Engineer: The target is a DUF6968 domain-containing protein from Gammaproteobacteria, possibly just one domain of it: MMPKIEEVRDIIATRELVYISSSGEREKATIEIGKPYQIENEAYVCPYRVGSLSYEHIYGSVGIDSFQALELSLKTMEAELIYWVRKKGGSFEFLGEPGTGLEKNA

The starting binder is a nanobody, numbered sequentially along its chain: QVQLQESGGGSVQPGGSLTLSCAASGYTFRRYAMGWFRQAPGKENEGVAAIAPVGGFTTYADSVKGRFTISRDNAKDTVYLRMNSLKPEDTAIYYCASGYSYSLAPHYYVYWGQGTQVTVSS

Here is the predicted structure of the unmutated complex.
């Protein structure tokens, strides 16, 4: 079992979002993606964080190389943000536009 | 077109064993995590076990740890769930799923099978 990821140390990209709760309250949210790194058994993990003052989720997808780990983690991050909205209500905005800018599910 | 086909379900007495199989086609199986989920009547969909695309990393629901084993054969594009020491509370429809991370959270999974019934009763 892979150890739980406690933090994203080597951040390679970030995005600021605004989370708008179902009651209309606006809160800064941040998504961060870290440098993929090799783990045991020739696998890679790409760590990421989604969070705000009231929420934090740190996780990472495992892939066969650093590219795949990164690719999968971007998709996992998008899925997490969609789930957040489904579970807690509200919505996200990026640069004043609805959404997170990560929508790529085709 | 992506297809996930479960097999191996059936009826068994408490304490018995079953092995479920899920054959995948229509995509590059070895690039994705695989999971097993179950839904009992009147209950929410529950993650049972998941396995990473590579490296043999797995996770299990607490209720099945030590009794169930997930494995995959990337050469055959197949994932398995070996279920031992089955209990009546394991009775459910079991679904195979393919997704982005080896998590018990169903929202990381994008392709789903049709399900196979497992019934554990006297």

Where does it sit?

Analyst: CDR2 lies against the target's strand residues Ile39, Ala43 and Val62. CDR3 spans a strand carrying the target's His57 and Tyr59 and a helix carrying Leu72, Thr76, Glu80 and Tyr83. All structures and binding effects here are computed predictions, not experimental findings.

Engineer: Take p.Pro53Val with p.Tyr108Lys. Pro53 in CDR2 grazes the target's Val62 and Leu72. Tyr108 in CDR3 hydrogen-bonds to the target's Tyr48, His57 and Glu80 and rests against Tyr59 and Thr76. Is binding better or worse?

Analyst: Better, by prediction, so this candidate becomes the reference, the design to beat. Val53 meets the target's Leu72, while Lys108 keeps His57 and Tyr59 and forms a salt bridge with Glu80. Charge pairing and added nonpolar contact are both plausible contributors, but neither swap is isolated.

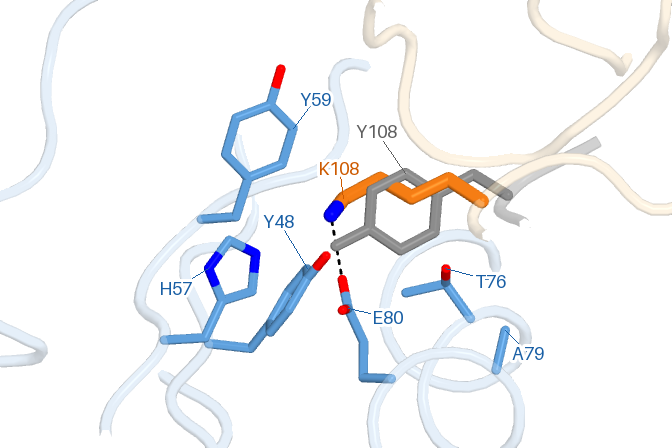
The p.Tyr108Lys swap near the target's His57, Tyr59 and Glu80, with the old side chain gray, the new one orange and target residues blue. Only one of the repeated predictions is pictured each time, with dashes for its possible hydrogen bonds; a bond that most other predictions lack is treated as absent in the text.

Engineer: His107 in CDR3 hydrogen-bonds to the target's Glu80 and touches Tyr83. How does p.His107Tyr affect the bound state?

Analyst: It is predicted to be stabilised, and the swap joins the reference. Tyr107 keeps those partners, adds a hydrogen bond to the target's His57 and touches Ala79. The longer aromatic side chain probably bridges helix and strand better.

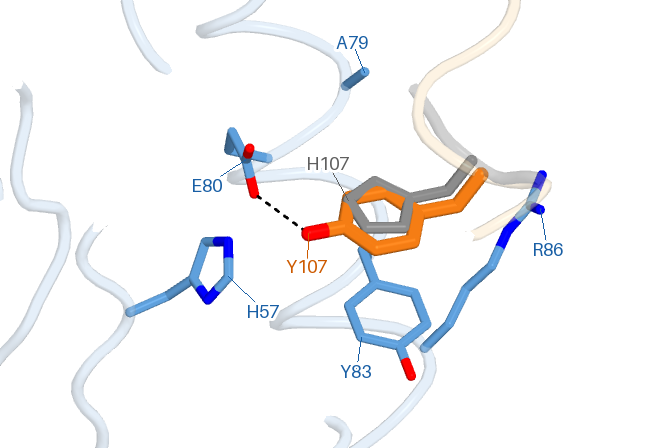
The p.His107Tyr swap with the target's His57, Ala79, Glu80 and Tyr83.

Engineer: Ser101 in CDR3 lies against the target's Tyr59 and hydrogen-bonds to Ser61 and the Gly60 backbone. Is p.Ser101Pro likely to be harmful?

Analyst: No, it is predicted to be neutral, and the reference stands. Proline gives up those hydrogen bonds but nestles against the target's Tyr59, Ser61 and Thr76. The extra nonpolar contact may offset the loss.

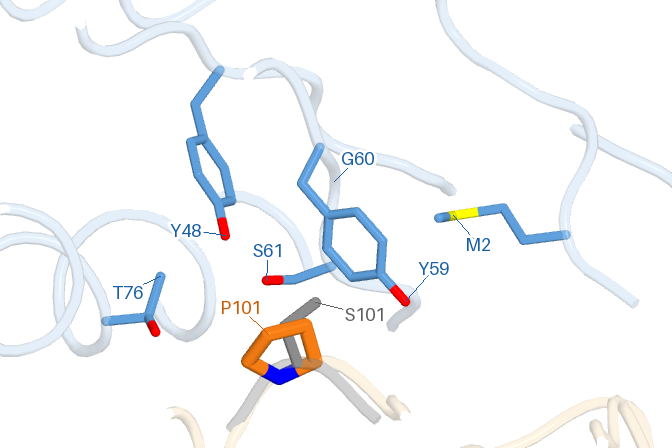
The p.Ser101Pro swap with the target's Tyr59, Gly60, Ser61 and Thr76.

Engineer: Phe57 in CDR2 covers the target's Ile39, Glu40, Asn41, Ala43 and Val62. How do you rate p.Phe57Tyr?

Analyst: Neutral in the model, so it is not kept. The ring stays on the target's Ile39, Ala43 and Val62, and a hydrogen bond forms to the Glu40 backbone. That bond may merely repay the cost of taking a hydroxyl out of water.

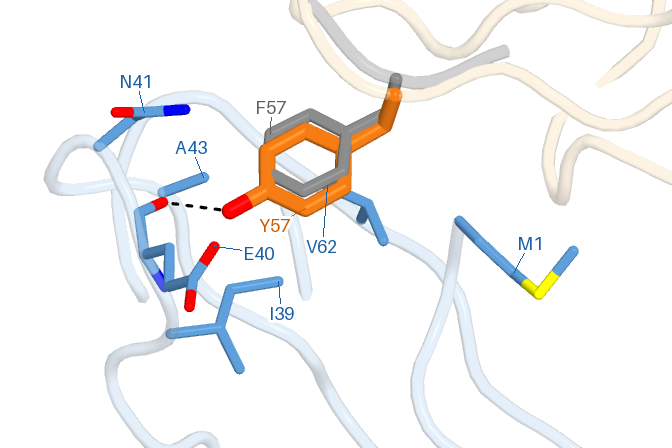
The p.Phe57Tyr swap with the target's Ile39, Glu40, Ala43 and Val62.

Engineer: Val53 leans on the target's Leu72. Does p.Val53Thr leave binding better or worse than the reference?

Analyst: Worse, the model says, and valine stays. Threonine hydrogen-bonds to the target's Gln68 and leaves Leu72. Since the two side chains are similar in shape, the likely cost is trading a methyl for a hydroxyl beside a hydrophobic residue.

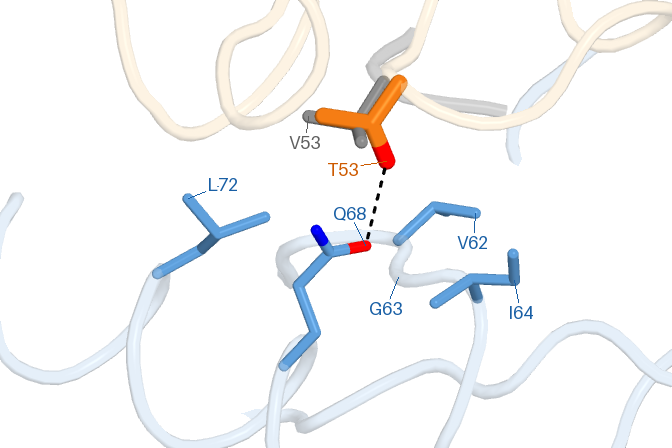
The p.Val53Thr swap with the target's Gln68 and Leu72.

Engineer: Now p.Arg31Asp with p.Ser101Pro. Arg31 in CDR1 only skims the target's Gln68 and Leu72, and Ser101 still bonds to Gly60 and Ser61. What happens to the bound state?

Analyst: It is stabilised in the prediction, and both swaps enter the reference. Asp31 hydrogen-bonds to the target's Gln68, and Pro101 again meets Tyr59, Ser61 and Thr76. Proline alone is modelled as neutral on the same background, which points to Asp31 or to the combination.

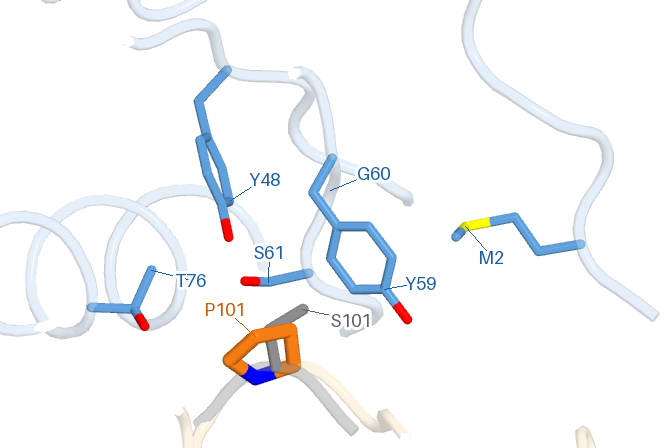
The p.Ser101Pro swap with the target's Tyr59, Ser61 and Thr76.

Engineer: Phe57 now touches the target's Met1, Ile39, Glu40, Ala43 and Val62. Is p.Phe57Lys likely to hurt?

Analyst: Yes, it is predicted to be very harmful and is dropped. No reliable bound arrangement emerges, so I cannot describe new contacts. Although the target's Glu40 is nearby, this patch is largely hydrophobic and probably suits a flat ring better than a flexible, charged chain.

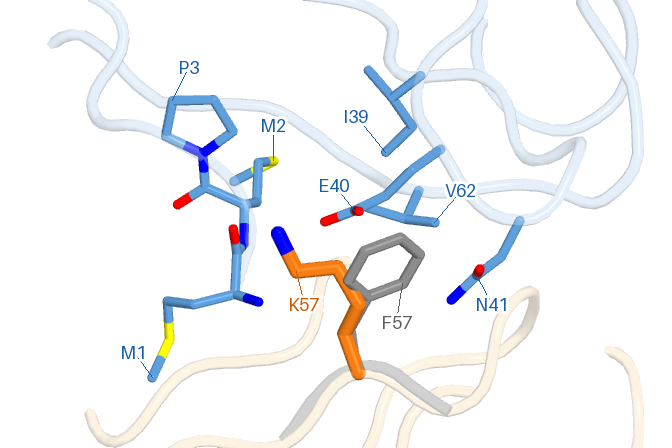
The p.Phe57Lys swap laid onto the earlier pose, near the target's Ile39, Glu40 and Val62.

Engineer: Pro101 sits against the target's Tyr59, Ser61 and Thr76. What is your rating of p.Pro101Glu?

Analyst: Strongly harmful, by prediction, so proline stays. Glutamate hydrogen-bonds to the target's Tyr48 and Ser61 but brings its negative charge close to Glu80, and the binder's Tyr107 loses its bond to the target's His57. Repulsion and extra bulk probably outweigh the new bonds, where the smaller, uncharged serine and proline both fit.

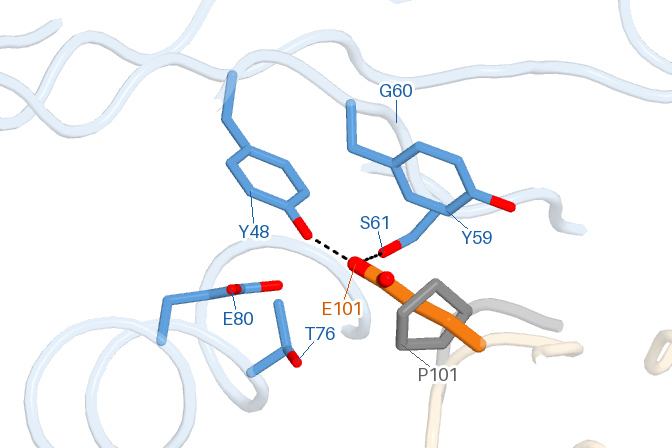
The p.Pro101Glu swap with the target's Tyr48, Ser61 and Glu80.

Engineer: Consider p.Val53Phe with p.Phe57Leu. Val53 now only brushes the target's Val62, Gln68 and Leu72, while Phe57 covers the patch around Ile39. Better or worse?

Analyst: Far worse in the model, and neither is kept. The binder cannot be placed with any certainty. Phenylalanine may crowd position 53, or leucine may cover too little at 57; this candidate cannot separate the two.

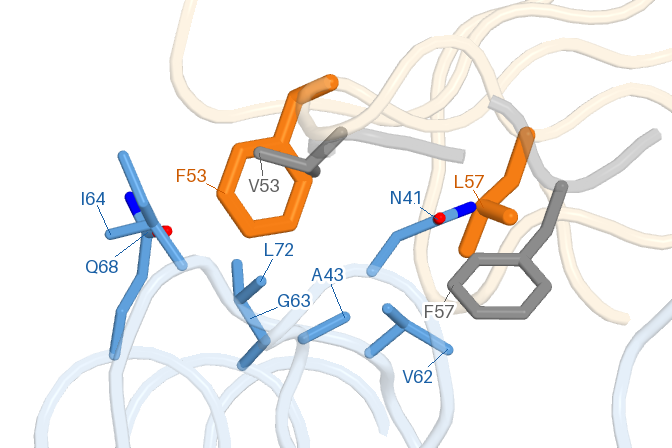
The p.Val53Phe and p.Phe57Leu swaps with the target's Ala43, Val62, Gln68 and Leu72.

Engineer: Tyr102 in CDR3 touches the target's Met2 and Val62 and hydrogen-bonds to the Met2 backbone, while its own backbone bonds to Tyr59. What does p.Tyr102Gly do to the bound state?

Analyst: It is predicted to stabilise it, giving a new reference. Gly102 keeps only the backbone bond to the target's Tyr59. Elsewhere, the binder's Ala52 gains contact with the target's Met2, and Val53 with Gly63 and Leu72. Removing the ring may let CDR2 settle closer, though that explanation is indirect.

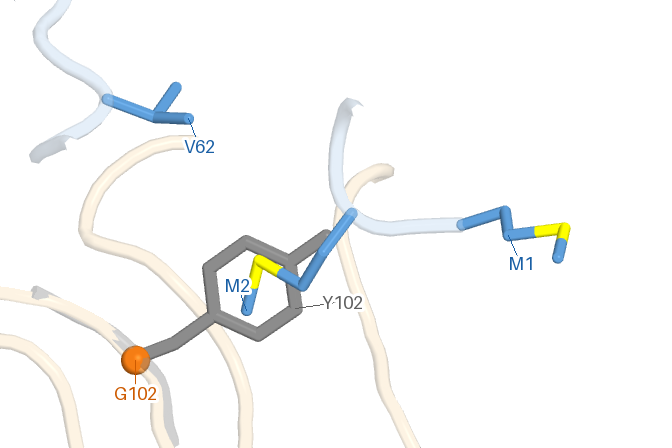
The p.Tyr102Gly swap with the target's Met1, Met2 and Val62.

Engineer: Val54 in CDR2 contacts the target's Ala43, Val62 and Ile64. Is p.Val54Leu likely to be harmful?

Analyst: No, the prediction is neutral, and valine remains. Leucine keeps the target's Ala43 and Ile64 but loses Val62, and the binder's Val53 slips off Leu72. The spot seems to tolerate a larger aliphatic side chain without rewarding it.

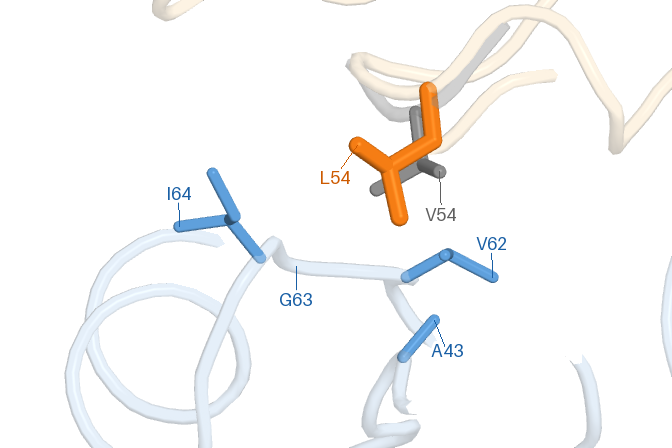
The p.Val54Leu swap with the target's Ala43, Val62 and Ile64.

Engineer: Rate p.Ile51Leu with p.Tyr107Lys. Ile51 in CDR2 hardly reaches the target's Met2. Tyr107 bonds to the target's His57 and Glu80 and lies along Ala79 and Tyr83.

Analyst: Very harmful, most likely, and both are discarded. The model finds no dependable complex. I suspect the lost aromatic ring, since Ile51 makes so little contact, but an effect of leucine on the binder's own structure cannot be excluded.

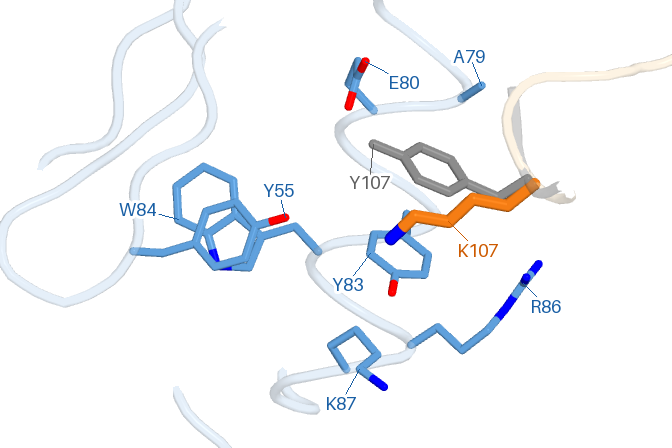
The p.Tyr107Lys swap laid onto the earlier pose, near the target's Ala79, Glu80 and Tyr83.

Engineer: And p.Tyr107Gly alone, at that same contact with the target's His57 and the helix around Glu80? Better or worse?

Analyst: Predicted binding is far worse, so tyrosine stays. Again the binder's placement is uncertain. Glycine offers neither a ring nor a hydrogen-bonding side chain, which suggests that this position anchors the interface. Unlike the tyrosine at 102, this one appears hard to spare.

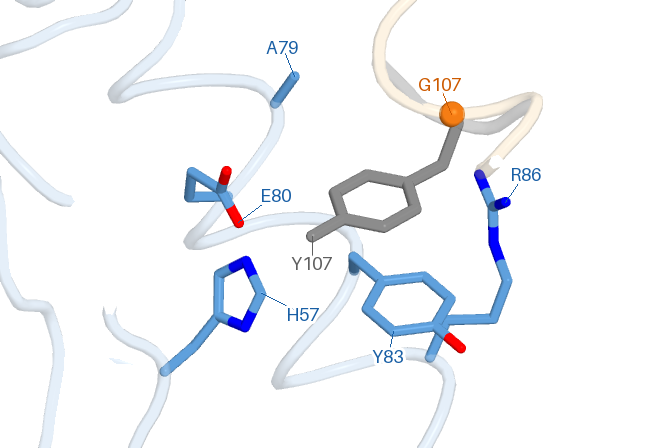
The p.Tyr107Gly swap laid onto the earlier pose, near the target's His57, Glu80 and Tyr83.

Engineer: Take p.Pro101Asn with p.Tyr107Phe. Pro101 meets the target's Tyr59, Ser61 and Thr76, and Tyr107 links His57 and Glu80. How does the bound state respond?

Analyst: It is greatly destabilised in the prediction, and the reference holds. Asn101 hydrogen-bonds to the target's Tyr48 but leaves Thr76. Phe107, lacking the hydroxyl, loses the target's His57 and Glu80 and lies against Arg86 instead. That suggests a ring alone is insufficient, though asparagine may account for some or all of the damage.

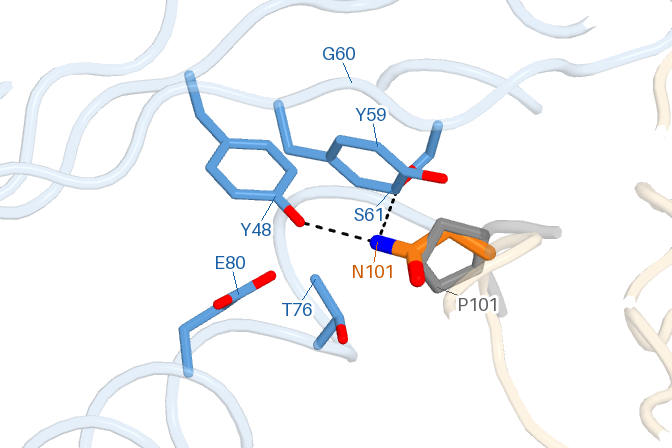
The p.Pro101Asn swap with the target's Tyr48, Tyr59, Ser61 and Thr76.

Engineer: In the current reference, Phe57 rests on the target's Ile39, Glu40, Ala43 and Val62. Is p.Phe57Tyr likely to be harmful here?

Analyst: No, it is again predicted to be neutral and is not adopted. Tyrosine holds the hydrophobic contacts, touches the target's Met2 and bonds to the Glu40 backbone. Matching results on two backgrounds suggest that the ring matters and the hydroxyl is optional.

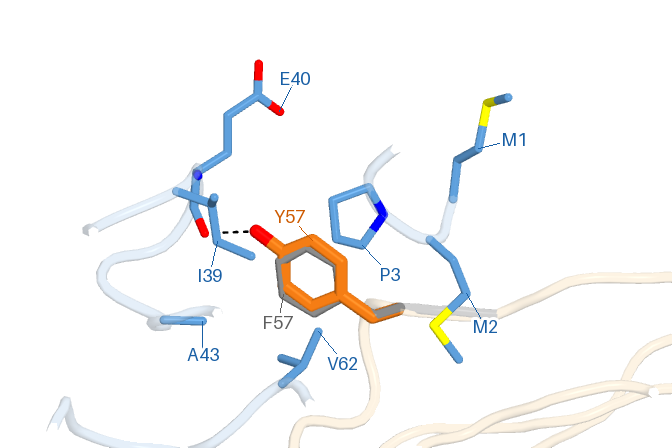
The p.Phe57Tyr swap with the target's Met2, Ile39, Glu40 and Val62.

Engineer: Tyr100 in CDR3 lies along the target's Leu72, Lys75 and Thr76. How do you rate p.Tyr100Glu?

Analyst: Severely harmful, by prediction, and it is set aside. No trustworthy bound structure results. Glutamate could in principle pair with the target's Lys75, but that apparently cannot replace a broad ring covering the helix's nonpolar surface.

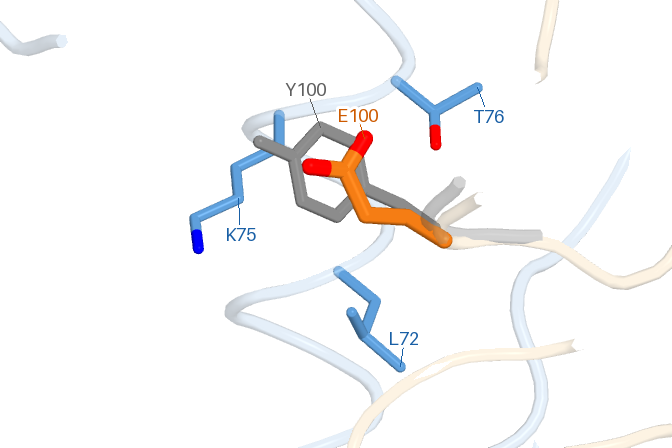
The p.Tyr100Glu swap with the target's Leu72, Lys75 and Thr76.

Engineer: Tyr107 touches the target's His57, Ala79, Glu80 and Tyr83. With p.Tyr107Asp, how does the candidate compare with the reference?

Analyst: It binds far worse, the model predicts, so the reference is unchanged. No bound position is convincing. Aspartate is probably too short to bridge helix and strand, and it would put negative charge near the target's Glu80.

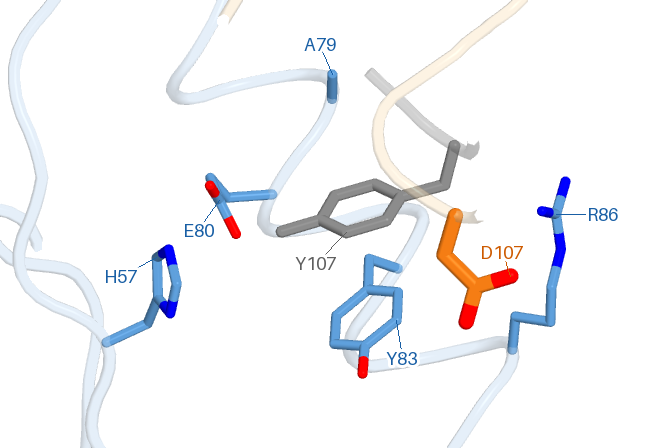
The p.Tyr107Asp swap with the target's His57, Ala79, Glu80 and Tyr83.

Engineer: Which design comes out best overall?

Analyst: The one carrying p.Arg31Asp, p.Pro53Val, p.Ser101Pro, p.Tyr102Gly, p.His107Tyr and p.Tyr108Lys. It is predicted to bind far better than the start, with a confidently modelled interface: QVQLQESGGGSVQPGGSLTLSCAASGYTFRDYAMGWFRQAPGKENEGVAAIAVVGGFTTYADSVKGRFTISRDNAKDTVYLRMNSLKPEDTAIYYCASGYPGSLAPYKYVYWGQGTQVTVSS

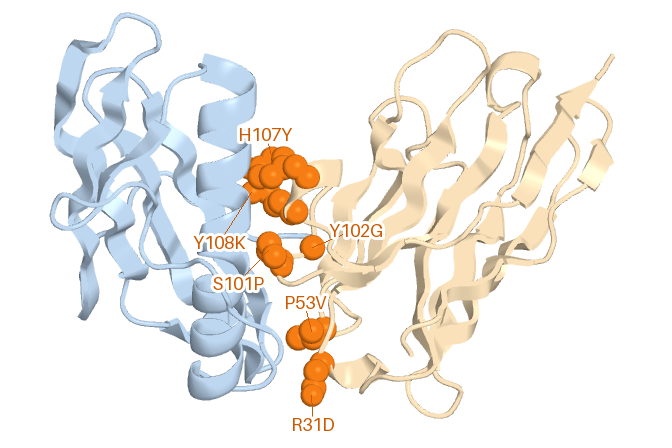
The whole final complex, target pale blue and binder pale orange, with side chains that differ from the start as orange spheres.

Engineer: So what does this target want from a binder?

Analyst: The predictions favor aromatic rings at three binder positions. Phenylalanine or tyrosine at 57 covers the target's Ile39, Ala43 and Val62, tyrosine at 100 covers Leu72, Lys75 and Thr76, and tyrosine at 107 lies against Tyr83 while bonding to His57 and Glu80. Lysine at 108 pairs with the target's Glu80, though its own contribution is not isolated.

Around these, they favor modest aliphatic side chains at binder positions 53 and 54, proline or serine at 101, and glycine at 102. CDR2 also uses the backbones of Gly56 and Thr58 to bond to the target's Met1 and Met2. Asp31 may help, although it is not among the final contacts.

They disfavor threonine at 53, stripping the side chain from 107, replacing any of the three rings with a charged residue, and placing an acid near the target's Glu80. A new hydrogen bond alone is no assurance of better predicted binding.